# A helical minibinder against an HD domain-containing protein

The starting design was a 65-residue minibinder that engaged an HD domain-containing protein through two helices. All structures and effects on binding described here were computed, and none was measured in a laboratory.

Starting binder: SRRRRRTRRRLREIFERLFQAYEEDKNNPDSSYDDIDDLRFALELVLQALGKFGGSEYYYSKLYN

Target: MNSVELIQFISNIVEEQSKKDTNVFGYEGWVYHVTTVVKYAKLLAERLGADKEIVEISALLHDYASVKDPSMYKEHHIYGAIEAEKILKDFNYPEERINKVKECIIQHRGSVPLEKTTKESICVASADAMAHIDQIPSLLHLVYYKRNMEVRDGANWVSEKIERSWNKLCPEAKEIIKSKYESAKIVLKG

Here is the predicted structure of the unmutated complex.
Amino acid sequence: MNSVELIQFISNIVEEQSKKDTNVFGYEGWVYHVTTVVKYAKLLAERLGADKEIVEISALLHDYASVKDPSMYKEHHIYGAIEAEKILKDFNYPEERINKVKECIIQHRGSVPLEKTTKESICVASADAMAHIDQIPSLLHLVYYKRNMEVRDGANWVSEKIERSWNKLCPEAKEIIKSKYESAKIVLKG
Amino acid sequence: SRRRRRTRRRLREIFERLFQAYEEDKNNPDSSYDDIDDLRFALELVLQALGKFGGSEYYYSKLYN
Repeated sequence: MNSVELIQFISNIVEEQSKKDTNVFGYEGWVYHVTTVVKYAKLLAERLGADKEIVEISALLHDYASVKDPSMYKEHHIYGAIEAEKILKDFNYPEERINKVKECIIQHRGSVPLEKTTKESICVASADAMAHIDQIPSLLHLVYYKRNMEVRDGANWVSEKIERSWNKLCPEAKEIIKSKYESAKIVLKG
Repeated sequence: SRRRRRTRRRLREIFERLFQAYEEDKNNPDSSYDDIDDLRFALELVLQALGKFGGSEYYYSKLYN
């Protein structure tokens, strides 16, 4: 199976799992978050000289464990690495490359100090944080529709959330999303 | 229906596991705001899903009161 076919198959697996009723994050997590992470991860891979195939596979799979079993959300990076290995072994993906994908998934959590062992891990972790900044409409939907927050409280929450995401970014990621970040801060501060 | 009952039971299991993790992180001074809020958000979504199937009052009280 060539790289394009493997990536298309993995993409299908993740999207189909995202459609299931027990995926409490909803199909919108695929539509808006996962696809955005993949986009930025690939852009960063070009900037850093990282392996694009590893980065794309890892971005597609980084939240798969949560989508499949939301009860494991707290450790989804660990269970996600296990699930990724199962999928990739079924396609005889080389063991050394499987290990690189697993590292990217394990290290993507922003709350874990990132001892970045690879350029690929940096790409995936930064892309995940960039997706929050890129997808301001999803954050606004959360604060005003899902949480029914007052106008200024919701705007302040989103402003603080994207600031935390910004502080997690590698320099190349900051360069890519700086204009959007700064514009959003101006709008949200009022 | 049988499908609705299986989904409801699964959602309750998900809530209980996530709530345990949420409580653990709230009591851990090393847990980040984002980790705690991510768990709370997931719990809020599970409650919305349970609302479609009835019997969410117990879980609502655990999260909001």

Helix 1 ran from target D21 and T22 to target P70, S71 and K74. Helix 2 set acidic side chains against target R109, R147, K161, R164 and K168, and hydrophobic ones against target V24, F25, Y73 and L142.

Each variant was compared with the parent, the best design up to that point. Mutations are in the binder, and target residues are labelled as such.

## Contacts around target V24 and F25

The first variant combined L18W and D25E. L18 had rested against target S71, and D25 had formed a salt bridge with target K74. Predicted binding was essentially unchanged, so the starting design remained the parent. W18 reached target V24, F25, P70 and Y73 and hydrogen-bonded to the P70 backbone, while E25 made no lasting contact. The gain and loss may have cancelled.

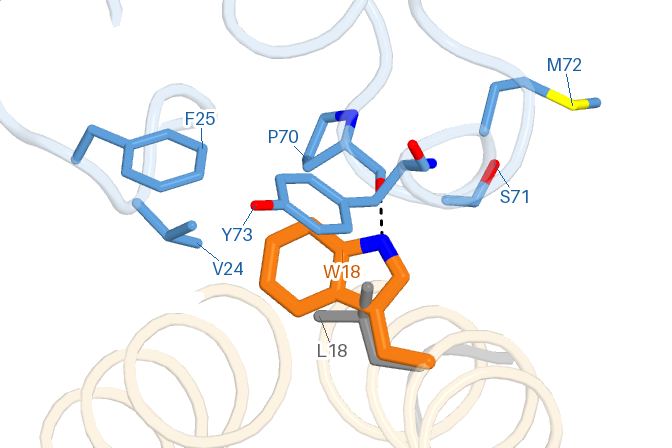
L18W beside target V24, F25, P70 and Y73, with the old side chain gray, the new one orange and target residues blue. Only one of the repeated predictions is pictured each time, with dashes for its possible hydrogen bonds; the text goes by what most predictions agree on, which may be fewer bonds.

L18A and L45Y replaced the leucines lying against target S71 and target V24 and F25, respectively. The pair was predicted to diminish binding and was dropped. A18 lost touch with the target, whereas Y45 kept its partners and added target K146. Lost packing at 18 or a poorer fit of the aromatic ring could have been responsible.

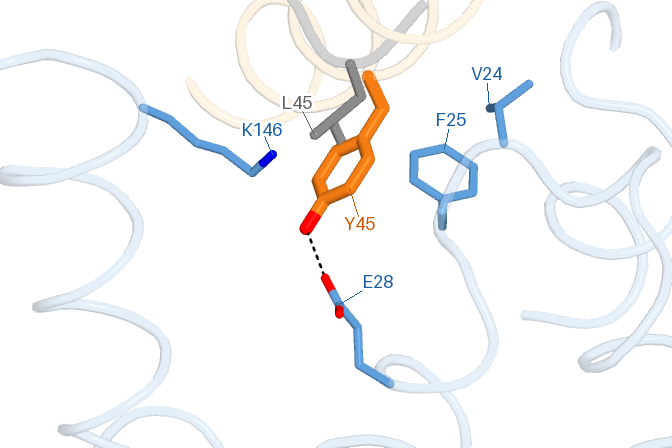
L45Y with target V24, F25, E28 and K146.

L11R and V46T altered two neighbours of target V24, which L11 grazed and V46 contacted fully. Binding was predicted to diminish, and the parent stayed. T46 still met target V24, but R11 only brushed target D21, and Q48 lost its hydrogen bond to target K146. Arginine may have given up a hydrophobic surface without gaining a salt bridge.

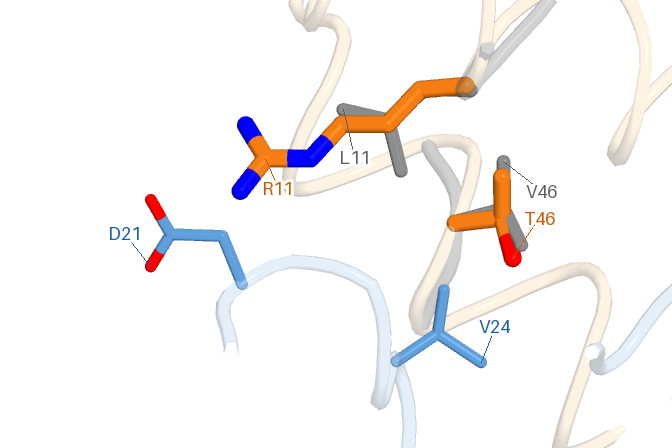
V46T and L11R with target D21 and V24.

## Target R147 and the loop around target D21

L11Y was paired with E44K. L11 had skimmed target V24, while E44 had leaned on target R147 and formed a salt bridge with it. This variant was predicted to diminish binding sharply and was discarded. No reliable bound arrangement emerged, so its contacts could not be read. Repulsion between K44 and target R147 was a plausible cause, although a contribution from Y11 could not be excluded.

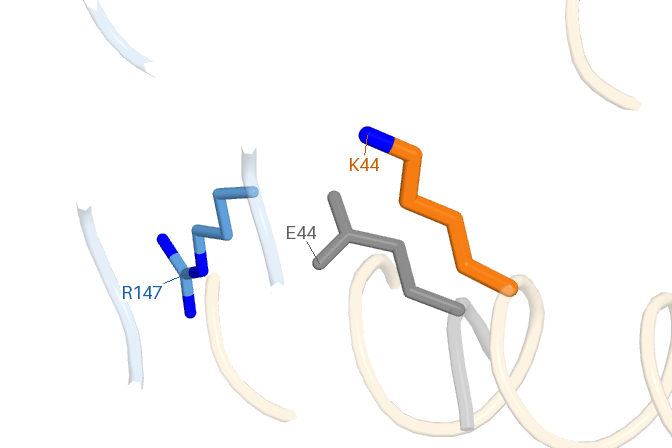
E44K with target R147.

The next variant carried T7V and V46T, at a threonine on the fringe of target D21 and the valine against target V24. Together they were predicted to boost binding, and this became the parent. V7 settled against target D21, as did F53, while T46 stayed on target V24. Since V46T had also appeared in a poorer variant, added packing from V7 was the likelier explanation, though it was not tested alone.

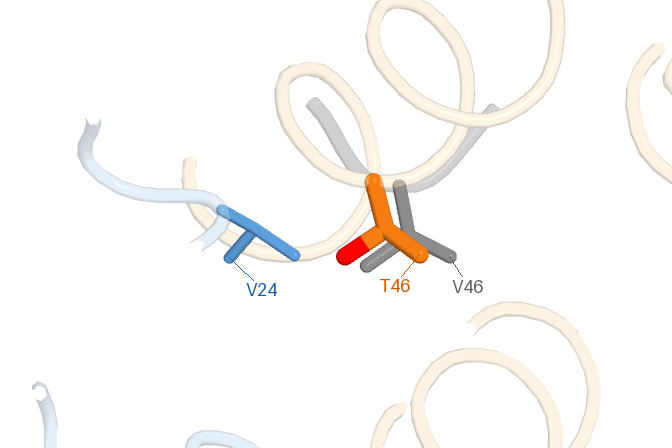
V46T with target V24.

D34E and L45Y changed an aspartate that bridged target K161, R164 and K168 and the leucine on target V24 and F25. The prediction was diminished binding, and neither was kept. E34 bridged only target K168, and Y45 gained no partner. Lost ion pairs may have contributed, as may tyrosine at 45, which had now featured in two setbacks.

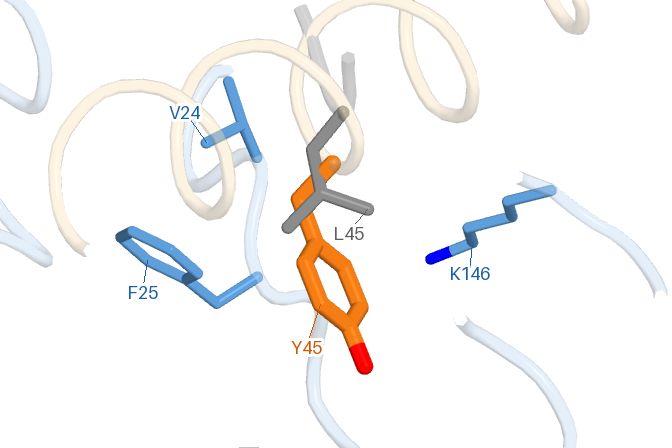
L45Y with target V24, F25 and K146.

## The surfaces at target S71 and W157

R3F and R17H removed an arginine paired with target D21 and another resting on target S71. They were predicted to diminish binding and were set aside. H17 preserved its contact, but F3 scarcely reached target D21. Because phenylalanine cannot complement a carboxylate, the missing salt bridge was a likely cost.

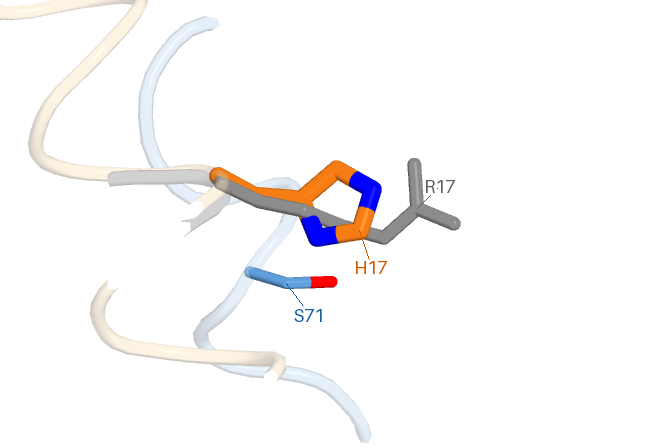
R17H with target S71.

L18I came with Y33E. L18 had touched target S71, and Y33 had lain against target W157 and R164, hydrogen-bonding to the tryptophan. Predicted binding diminished, leaving the parent in place. I18 contacted target P70 and S71, but E33 found no stable partner despite the basic residues nearby. A negative charge apparently did not replace the ring's packing and hydrogen bond.

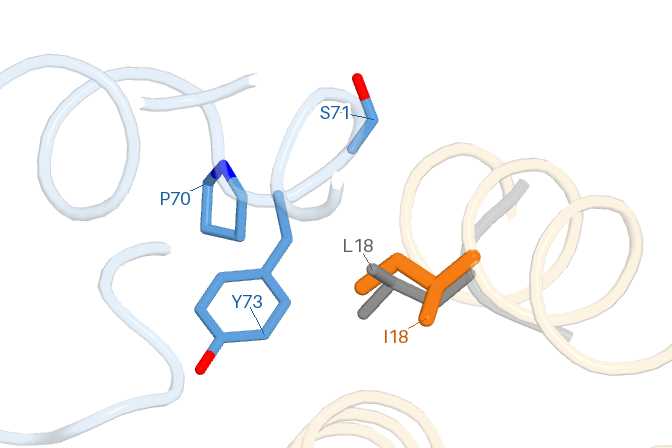
L18I with target P70, S71 and Y73.

A21Y and Y33Q replaced an alanine at the edge of target K74 and that same tyrosine on target W157 and R164. This combination was predicted to diminish binding and was not retained. Y21 lay along target K74, while Q33 held target R164 but not W157, and D37 switched its salt bridge from target R147 to R164. Both replacements of Y33 had lost the tryptophan contact, suggesting that it helped this parent.

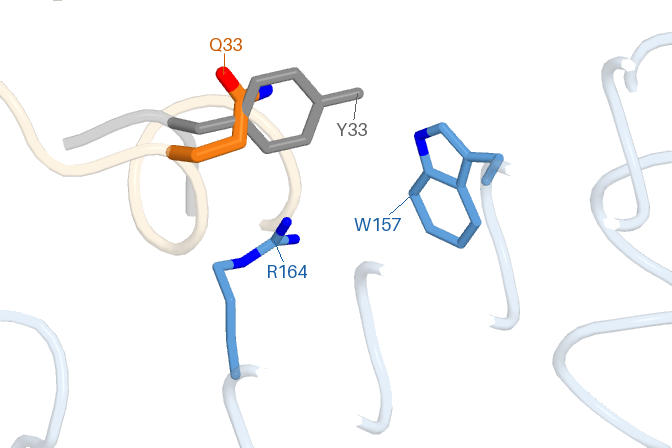
Y33Q with target W157 and R164.

## Around target Y73 and K74

L11F and L39K changed two peripheral leucines, the first near target D21, T22 and V24 and the second near target Y73 and K74. Binding was predicted to stay about level, and the parent was kept. F11 pressed against target T22 and V24, and K39 against target Y73. These gains may have been offset as V7, R10 and D25 lost their contacts with target D21, T22 and K74, respectively.

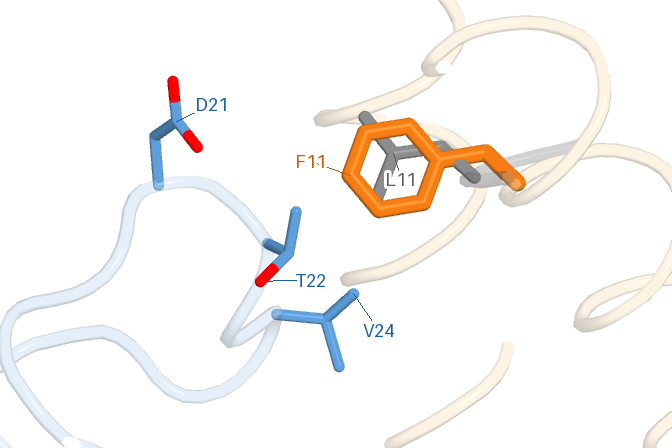
L11F with target D21, T22 and V24.

D34E was then combined with L39E. D34 had bridged target K161, R164 and K168, and L39 had lightly touched target Y73 and K74. The variant was predicted to diminish binding and went no further. E34 retained target K161 and R164, E39 made no persistent contact, and Y33 came away from target W157. An unpaired carboxylate at 39 or the lost tryptophan contact may have been costly.

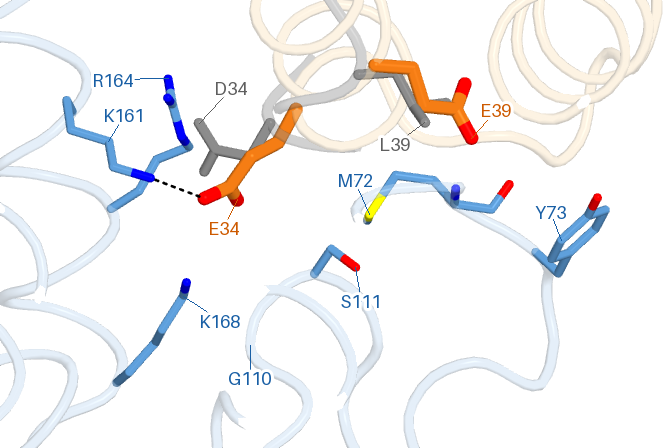
D34E and L39E with target Y73, S111, K161, R164 and K168.

A21D and A42V replaced two alanines, one barely reaching target K74 and the other seated on target F25. The pair was predicted to boost binding and gave a new parent. Binder D21 lay against target K74 without forming a salt bridge, and V42 spanned target F25 and Y73, although D34 lost its bridge to target K161. Valine probably filled the space by the aromatic rings better, and aspartate suited a lysine neighbour, but their effects were not separated.

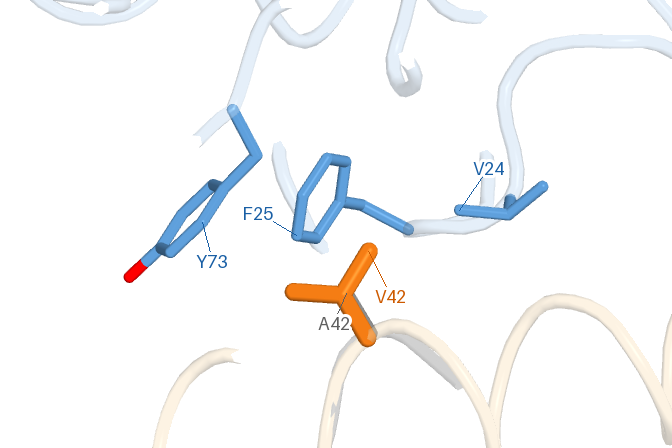
A42V with target V24, F25 and Y73.

## Along helix 2

D34E was next joined by A49Q. In this parent, D34 leaned on and bridged target R164, and A49 only grazed target V24. Binding was predicted to receive a boost, and both mutations were carried forward. E34 bridged target K161 as well as R164, Q49 hydrogen-bonded to the backbone of target D21, and D37 gained a hydrogen bond to target W157. As D34E had accompanied two earlier declines, the benefit may have come from glutamine's reach or depended on the new background.

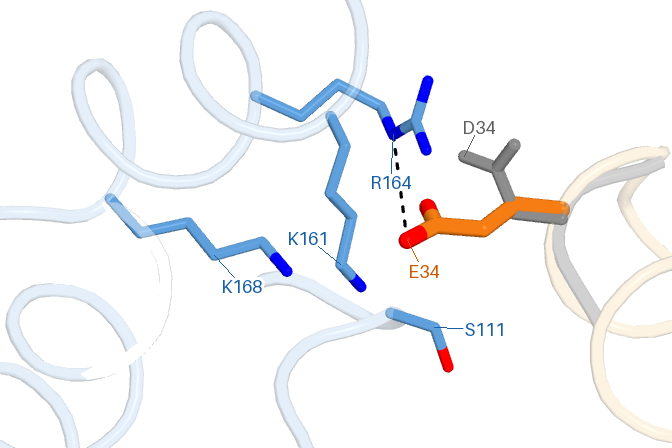
D34E with target S111, K161, R164 and K168.

D37Y and Q49K altered the aspartate linking target R147 and W157 and the glutamine bonded to the target D21 backbone. They were predicted to diminish binding, so the parent stood. Y37 only brushed target W157, and E34 lost its bridge to target K161. K49 touched target D21 and hydrogen-bonded to the target N23 backbone, so the likelier cost was losing an acid beside the basic patch.

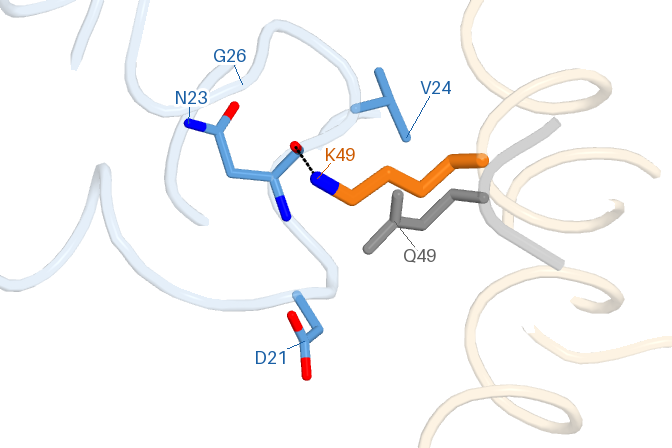
Q49K with target D21, N23, V24 and G26.

R3Q and L45G replaced the arginine bridging target D21 and the leucine covering target V24, F25 and K146. Diminished binding was predicted, and the variant was dropped. Q3 had no regular partner, and G45 hardly met target V24. The lost salt bridge and uncovered hydrophobic surface probably both mattered, and glycine may also have loosened the helix.

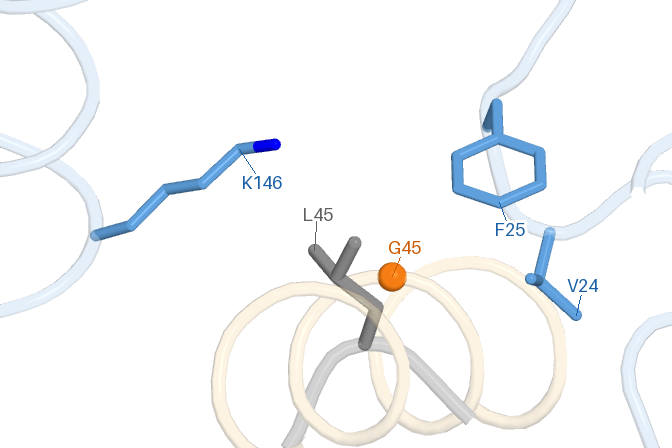
L45G with target V24, F25 and K146.

## The resulting interface

The best design overall carried T7V, A21D, D34E, A42V, V46T and A49Q. These mutations together were predicted to boost binding greatly over the start, with a well-defined modelled interface.

Final binder: SRRRRRVRRRLREIFERLFQDYEEDKNNPDSSYEDIDDLRFVLELTLQQLGKFGGSEYYYSKLYN

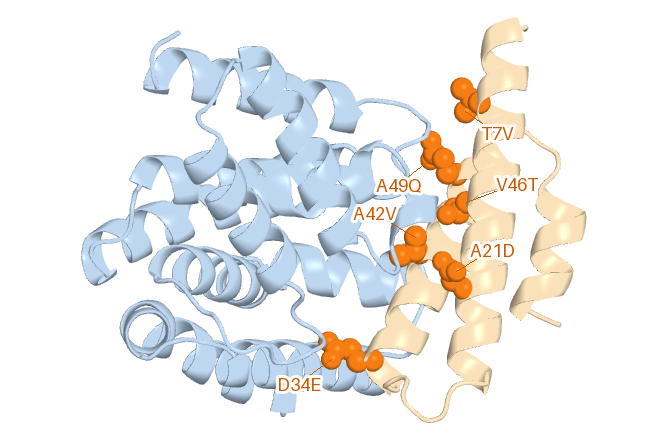
The final complex, with the target pale blue, the binder pale orange and side chains that differ from the start as orange spheres.

Although mutations were only tested in pairs, the predictions favored a hydrophobic centre on helix 2: F41 against target L142 and R147, valine at 42 against target F25 and Y73, and leucine at 45 over target V24 and F25. Beside it, they favored acids at 34, 35, 37 and 44, facing target R109, R147, K161 and R164.

At the loop around target D21, the preferred set was arginine at 3, valine at 7 and glutamine at 49, with threonine tolerated at 46. Elsewhere, the predictions favored keeping I14 and L18 on target P70 and S71, acids at 21 and 25 near target K74, and tyrosine at 33, although its contacts varied between parents.

The predictions argued most strongly against the pairing of tyrosine at 11 with a positive charge at 44, opposite target R147. They also disfavored variants that removed R3 or D37, shrank L18, or put tyrosine or glycine at 45.